The site on this DUF6438 domain-containing protein from Elizabethkingia is built largely from loops, so a binder must satisfy exposed backbone groups while also covering aromatic side chains and accommodating nearby charges. The binder is a 114-residue nanobody, numbered sequentially rather than by an antibody scheme.

Target: MDKISISKNPCFGFCPTYTIDILKNGKIYLNAKDHVKNNLKGNYTSELTAEGKKTLASLNLTGLKEKYGERNISDLPSTDVEISFTGGTVQKTNDYGNHGTKELEKLYAFIDSLIENQKWEKVND

Starting nanobody: QVQLVESGGGLVQAGGSLRLSCAASGSDFSRLNLGWYRQAPGKQRELVAAISNGGDTKYADSVKGRFTLSRDNAKNTVYLQMNSLKPEDTAVYYCNVQDFGGYWGQGTQVTVSS

Predicted structure:
Amino acid sequence: MDKISISKNPCFGFCPTYTIDILKNGKIYLNAKDHVKNNLKGNYTSELTAEGKKTLASLNLTGLKEKYGERNISDLPSTDVEISFTGGTVQKTNDYGNHGTKELEKLYAFIDSLIENQKWEKVND
Amino acid sequence: QVQLVESGGGLVQAGGSLRLSCAASGSDFSRLNLGWYRQAPGKQRELVAAISNGGDTKYADSVKGRFTLSRDNAKNTVYLQMNSLKPEDTAVYYCNVQDFGGYWGQGTQVTVSS
């Protein structure tokens, strides 16, 4: 895995809206748009801890479908996950309702923990 | 994971009022953004109102001016005050988190007779 990119999409209510990229070397880039915890807004960087790297490596994110969830419920939170694998393969998944798979739910919990607990450095314009 | 339990539904005549409760456990409630959804027989489940962790609110056009959301962080509870109820408000009402997808509970039935 060379990169994972996660985008939390807007909804009518107060869904958090951001994009977070995690690179193979552990570098993290966050673009926080709306309703992100700790009042994060704008562009930030951070680095995964050794524990964070182990947690991410423990997830099996291969073989995801292109789409999960049913659009018969309005205004649920949703997530776009893009995984770039070593060798050039790219996997793109839209998860409406954030319950696509158990591994995706673990990924989301991990990303929520990163937002909450990482040391974020603001990137100037 | 957050566990959400809805209560306060019942049978009421048109023009009446009900107050629904959504009690939360298993997470820091004060940090959550929550939505109230409803599903009428044969219809899709729809968002009717949302409340942010800071207490800001948004309402669907069909309920504006009649429904009021509030939260009590000391009790880990969100309240939906429903006034001027119409037969069209008859549905099972559910709460869920907007920060992440929660699992749906059983909901609470609201029935408005004409």
């Amino acid at each position: 895995m060379d990169k994972i990119s996660i985008s939390k999409n807007p909804c009518f209510g107060f869904c958090p809206t951001y994009t977070i990229d995690i690179l193979k070397n552990g570098k993290i880039y966050l673009n926080a748009k709306d309703h992100v915890k700790n009042n994060l807004k704008g562009n930030y960087t951070s680095e995964l801890t050794a524990e964070g790297k182990k947690t991410l490596a423990s997830l099996n994110l291969t073989g995801l479908k292109e789409k999960y969830g049913e659009r018969n419920i309005s205004d649920l939170p949703s997530t776009d996950v893009e995984i770039s694998f070593t060798g050039g393969t790219v996997q793109k998944t839209n998860d409406y309702g954030n319950h696509g798979t158990k591994e995706l739910e673990k990924l989301y919990a991990f990303i929520d923990s990163l937002i909450e607990n990482q040391k974020w450095e603001k990137v100037n314009d | 994971q957050v566990q959400l339990v809805e209560s306060g539904g019942g049978l009421v005549q048109a023009g009446g009022s009900l107050r629904l409760s959504c009690a939360a456990s298993g997470s820091d409630f004060s940090r959550l953004n929550l939505g109230w959804y409803r599903q009428a027989p044969g219809k899709q489940r729809e968002l009717v109102a949302a409340i942010s962790n800071g207490g800001d609110t948004k309402y669907a056009d069909s309920v504006k001016g009649r429904f009021t959301l509030s939260r009590d962080n000391a009790k880990n509870t969100v309240y939906l005050q429903m006034n001027s109820l119409k037969p069209e408000d008859t549905a099972v009402y559910y709460c869920n988190v907007q920060d992440f997808g929660g699992y749906w509970g059983q909901g609470t039935q609201v029935t408005v007779s004409s």

The starting design's CDRs surround target F14 and reach target H99, while its framework meets the target loop from N72 to L76. All structures and binding effects are model predictions, and experiments might disagree. Each variant mutates the incumbent, the best nanobody so far.

## Variant 1: S52K and D56S

In CDR2, S52 and D56 both rest against target F14. With both replaced, the nanobody is expected to be a much weaker binder. K52 adds a hydrogen bond to target H35, but S56 only grazes F14, and backbone bonds to target S74 and H99 disappear. The long lysine may disturb the overall fit, although neither mutation is isolated.

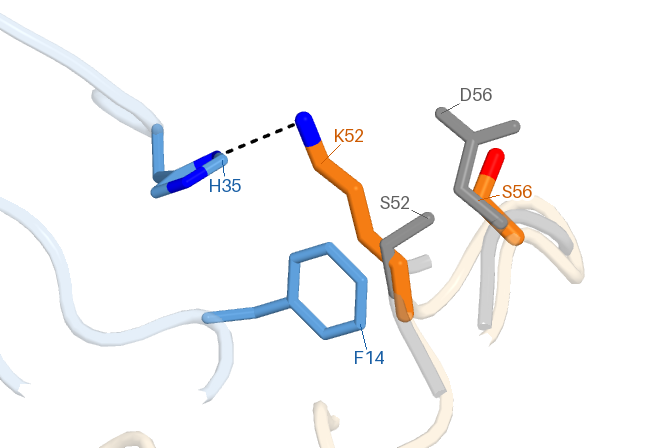
S52K and D56S near target F14 and H35, with old side chains gray, new ones orange and target residues blue. The close-ups each come from a single predicted structure, whose polar contacts are dashed; a bond that most other predictions lack is treated as absent in the text.

## Variant 2: R31Y and A50L

R31 in CDR1 bonds to target N38 and pairs with E116, while A50 in CDR2 contacts target F14. The predicted effect is strongly negative. Y31 finds no stable partner, and L50 packs against target F12 and F14 as binder N33 loses its hold on F14. Lost charge pairing, crowding or both could be responsible.

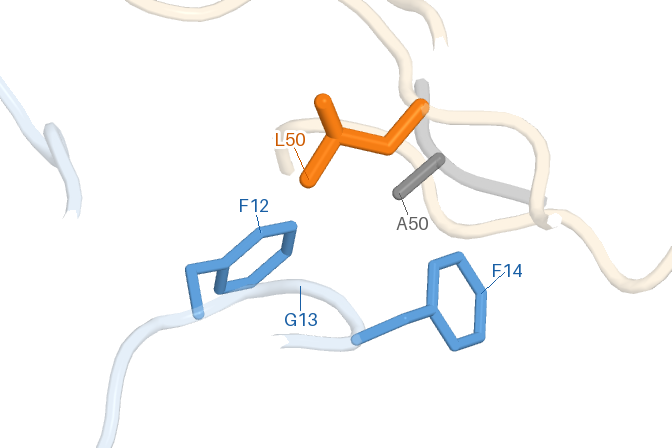
A50L beside target F12, G13 and F14.

## Variant 3: A50I

Here the small A50, next to target F14, changes alone. The mutation is predicted to be harmless but is not adopted. I50 covers target G13 and F14, while binder N33 stops packing on F14, so the extra bulk seems merely to trade contacts.

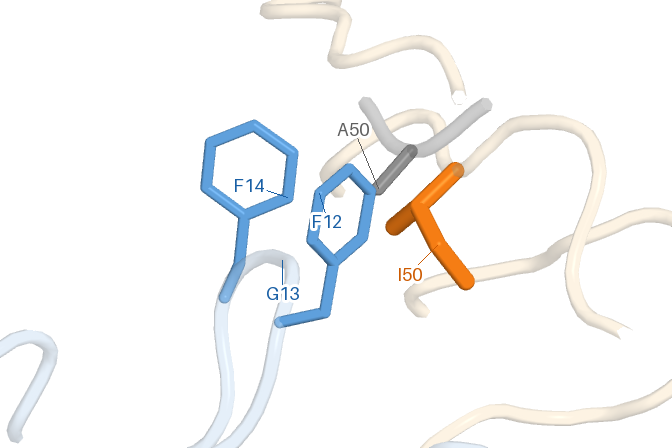
A50I beside target F12, G13 and F14.

## Variant 4: Y59H

Y59 in CDR2 only brushes target F12. Predicted binding is essentially unchanged. Histidine is equally peripheral, which probably explains the tolerance.

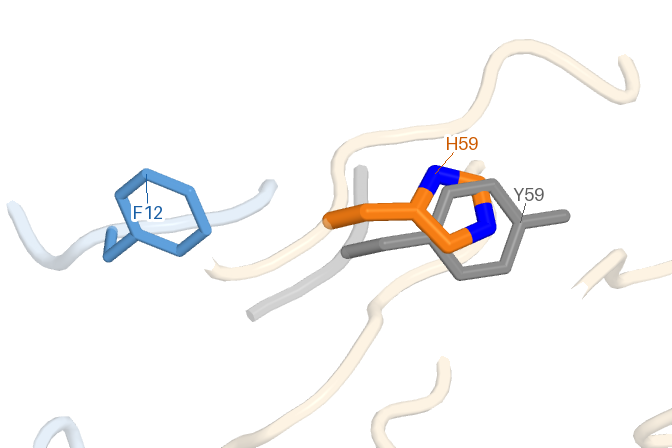
Y59H near target F12.

## Variant 5: L34M and G54D

Neither L34 in CDR1 nor G54 in CDR2 has a persistent target contact. The pair is predicted to be harmful. The new residues also stay off the target, and binder Y103 loses its bond to target E105. Local contacts do not explain this result.

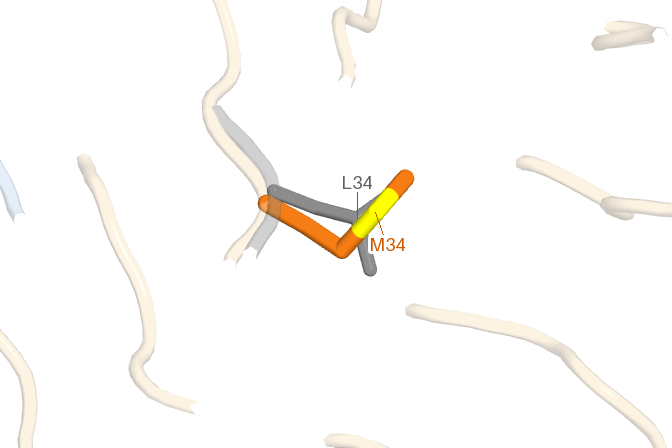
L34M, with no target residue close enough to draw.

## Variant 6: Q98T

Q98 in CDR3 lies against target G13 and C15 and hydrogen-bonds to the F14 backbone. This variant is expected to be a weaker binder. T98 merely skims the target and loses that bond, suggesting that glutamine's reach is needed to bring a polar group to the loop.

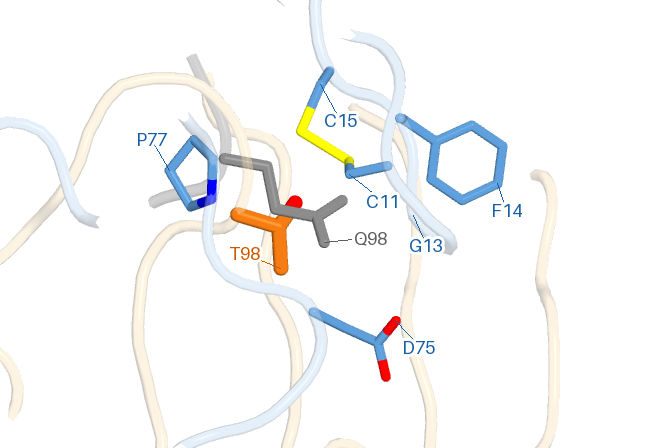
Q98T among target C11, G13, F14, C15, D75 and P77.

## Variant 7: D99Y and G102N

In CDR3, D99 forms a salt bridge with target K37, and the G102 backbone bonds to target H99. The predicted effect is sharply negative. Y99 packs against target P16 and K37, and N102 against H99, but the salt bridge goes, as do the backbone bonds from binder positions 101 and 102. The larger residues may displace CDR3.

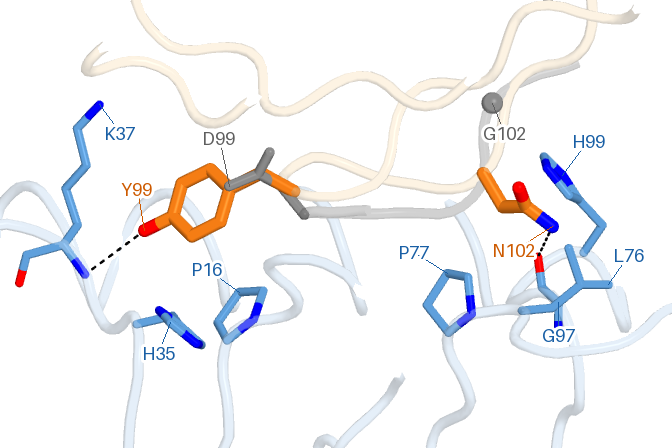
D99Y and G102N near target P16, K37 and H99.

## Variant 8: D28T and F100Y

D28 in CDR1 has no lasting target contact, and F100 in CDR3 lightly touches target P77, N98 and D112. Together the mutations are predicted to be helpful, and this variant becomes the incumbent. T28 stays off the target, while Y100 bonds to target N98 through its own backbone. A better-seated CDR3 is plausible, but either mutation could contribute.

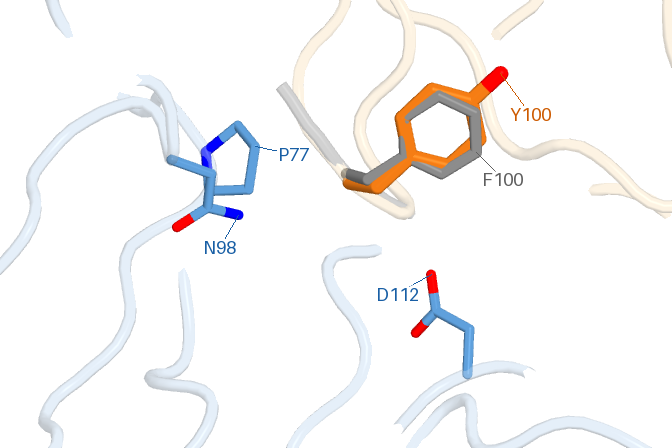
F100Y near target P77, N98 and D112.

## Variant 9: T57W and D99L

T57 in CDR2 grazes target F14, and in this incumbent's model D99 only skims target P16 and K37. A much weaker binder is expected. W57 remains marginal and L99 packs against P16, while binder K58 and Y100 lose their bonds to target G13 and N98. Added bulk apparently costs more in backbone bonding than it returns in packing.

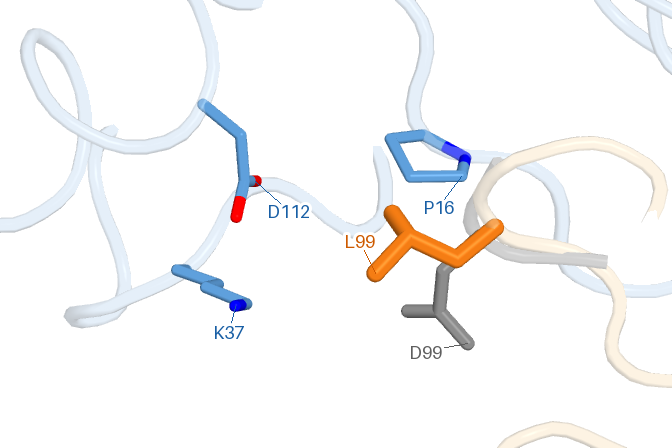
D99L near target P16, K37 and D112.

## Variant 10: G102L and Y103T

G102 bonds through its backbone to target H99, while Y103 lies against H99 and bonds to target E105. The predicted effect is negative. Both new residues make backbone bonds to H99, but the tyrosine's packing and E105 bond are gone, a likely source of the cost.

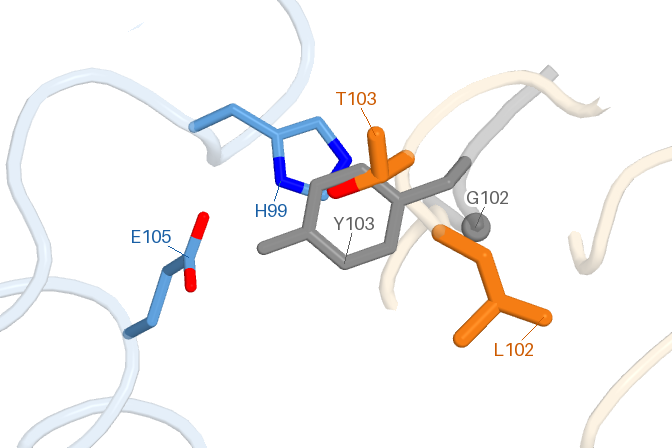
G102L and Y103T beside target H99 and E105.

## Variant 11: G54D and Y100F

G54 is off the target, and Y100, whose backbone bonds to target N98, reverts to phenylalanine. The pair is predicted to be neutral, so the incumbent stays. D54 finds no partner and F100 loses the bond. Unless the two offset each other, this casts doubt on crediting Y100 alone for variant 8, and points toward L34M in variant 5.

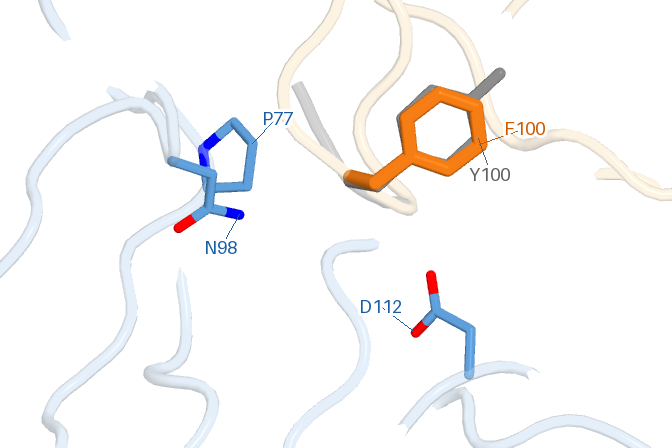
Y100F near target P77, N98 and D112.

## Variant 12: G102Y and Y103V

G102 and Y103 again start against target H99, with Y103 also bonded to target E105. These mutations are predicted to be harmful. Y102 packs against target N98 and Y108, but V103 disengages and the backbone bonds to H99 vanish. An aromatic ring one position earlier seems unable to replace the original arrangement.

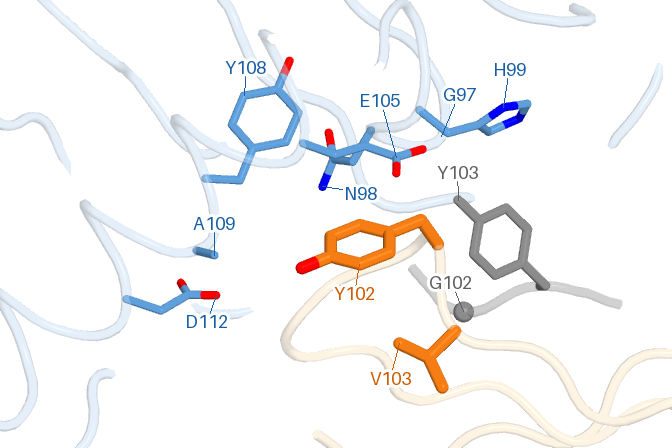
G102Y and Y103V near target N98, H99, E105 and Y108.

## Variant 13: K58F and Y100I

K58 in CDR2 lies along target F12 to F14 and bonds to the F12 and G13 backbone, while Y100 bonds to target N98. The nanobody is expected to be a weaker binder. F58 preserves the packing and I100 meets target Y108 and D112, but all those hydrogen bonds are lost. Binder D99 also approaches the like-charged target D112. Nonpolar contact appears to be poor compensation.

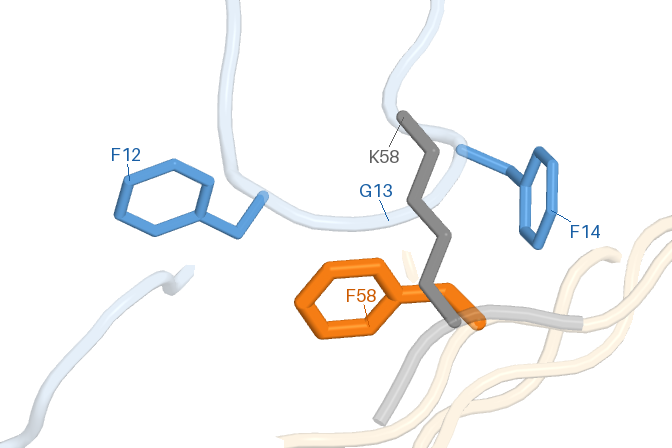
K58F along target F12, G13 and F14.

## Variant 14: R31K

R31 bonds to target N38 and forms a salt bridge with E116. The swap is predicted to be harmless and is not retained. K31 keeps only the salt bridge, suggesting that the N38 bond is dispensable.

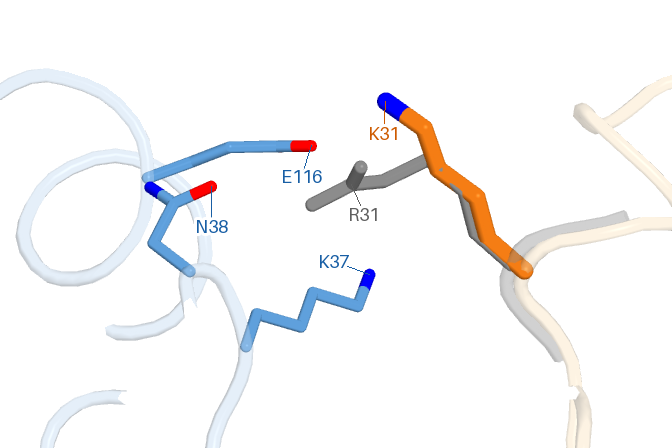
R31K near target K37, N38 and E116.

## Variant 15: S52D and V97I

S52 rests against target F14, and V97 in CDR3 brushes target P77. The predicted effect is positive, and both mutations are carried forward. D52 and I97 make the same contacts as their predecessors, while binder D56 stops packing on F14. The contacts offer no clear explanation.

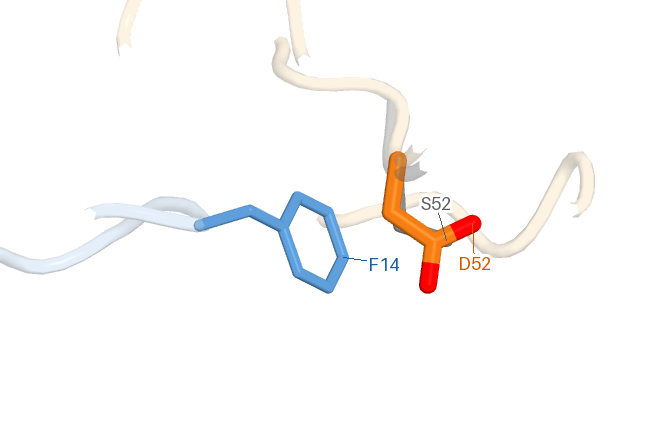
S52D beside target F14.

## Variant 16: D99S

In the current incumbent, D99 pairs with target K37. With serine there, the nanobody is expected to be a stronger binder, and it becomes the incumbent. S99 only grazes target P16, but binder Q98 gains a bond to the target D75 backbone. A small, neutral residue may let CDR3 settle and avoid repulsion from target D112, outweighing the salt bridge.

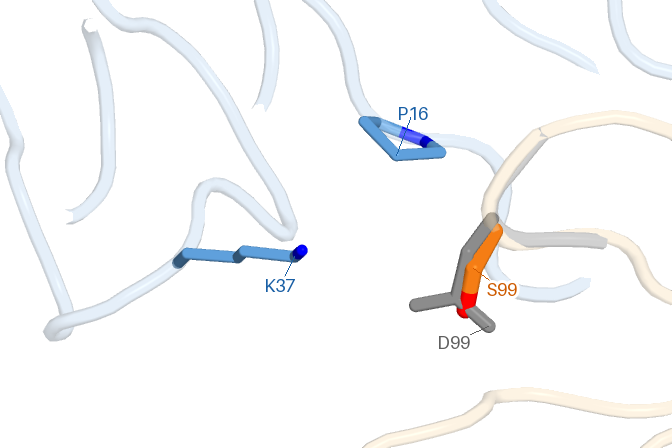
D99S near target P16 and K37.

## Variant 17: N33M and S99R

N33 in CDR1 packs against target F14 and bonds to its backbone, while S99 skims target P16. The pair is predicted to be very harmful. M33 keeps the packing without the bond, R99 presses against P16, and CDR3 backbone bonds to target N98 and H99 are lost. Every large residue tried at binder position 99 accompanies a steep predicted decline, though always alongside another mutation.

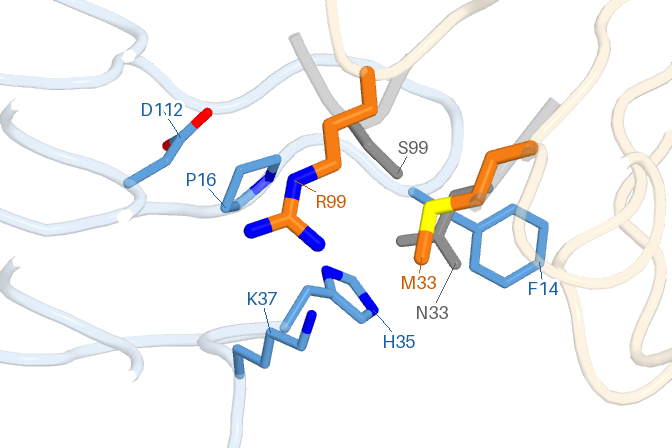
N33M and S99R near target F14, P16, H35, K37 and D112.

## Variant 18: D52S

D52, against target F14, reverts to serine. The predicted effect is negligible, and the incumbent stays. S52 keeps the contact and binder D56 regains its own. The charge thus seems unnecessary, making V97I the likelier contributor in variant 15.

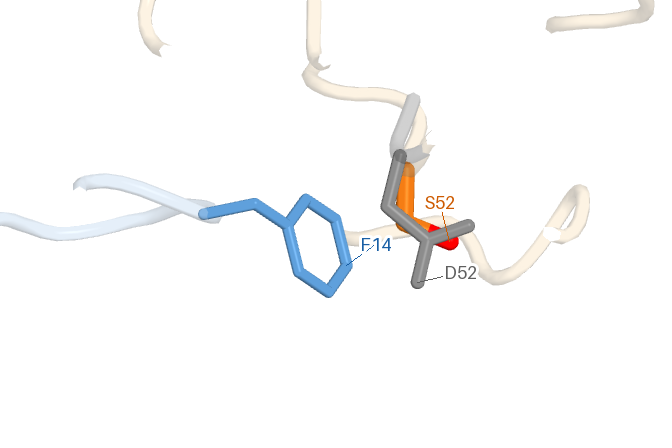
D52S beside target F14.

## The final design and the target's preferences

The best design is variant 16, carrying D28T, S52D, V97I, D99S and F100Y. It is expected to be a much stronger binder than the starting nanobody, and its interface is modelled with confidence.

Final nanobody: QVQLVESGGGLVQAGGSLRLSCAASGSTFSRLNLGWYRQAPGKQRELVAAIDNGGDTKYADSVKGRFTLSRDNAKNTVYLQMNSLKPEDTAVYYCNIQSYGGYWGQGTQVTVSS

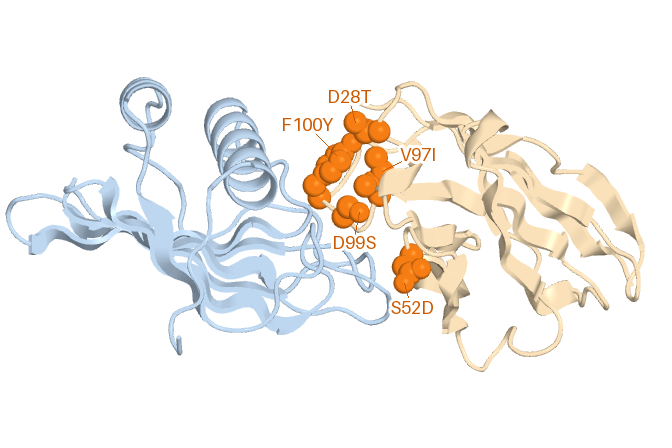
The final complex, with the target pale blue, the binder pale orange and side chains that differ from the start as orange spheres.

The predictions favor polar side chains that reach the backbone of the target's F12 to C15 loop: binder Q98 most directly, and probably N33 and K58. Around target F14, small residues at binder positions 50 and 52 suffice. Binder framework residues Y37, Q44, R45, L47 and W104 hold the target's N72 to L76 loop through nonpolar packing and backbone bonds, although none is tested by mutation.

In CDR3, the predictions favor small, neutral serine at 99 and possibly isoleucine at 97, followed by an aromatic residue at 100. Binder G101 and G102 bond to target H99, and Y103 supplies both a ring against H99 and a polar tip for target K102 and E105. The changes to avoid appear to be bulk at binder positions 99 and 102, a shorter residue at 98 or 103, and nonpolar packing gained at the expense of backbone hydrogen bonds.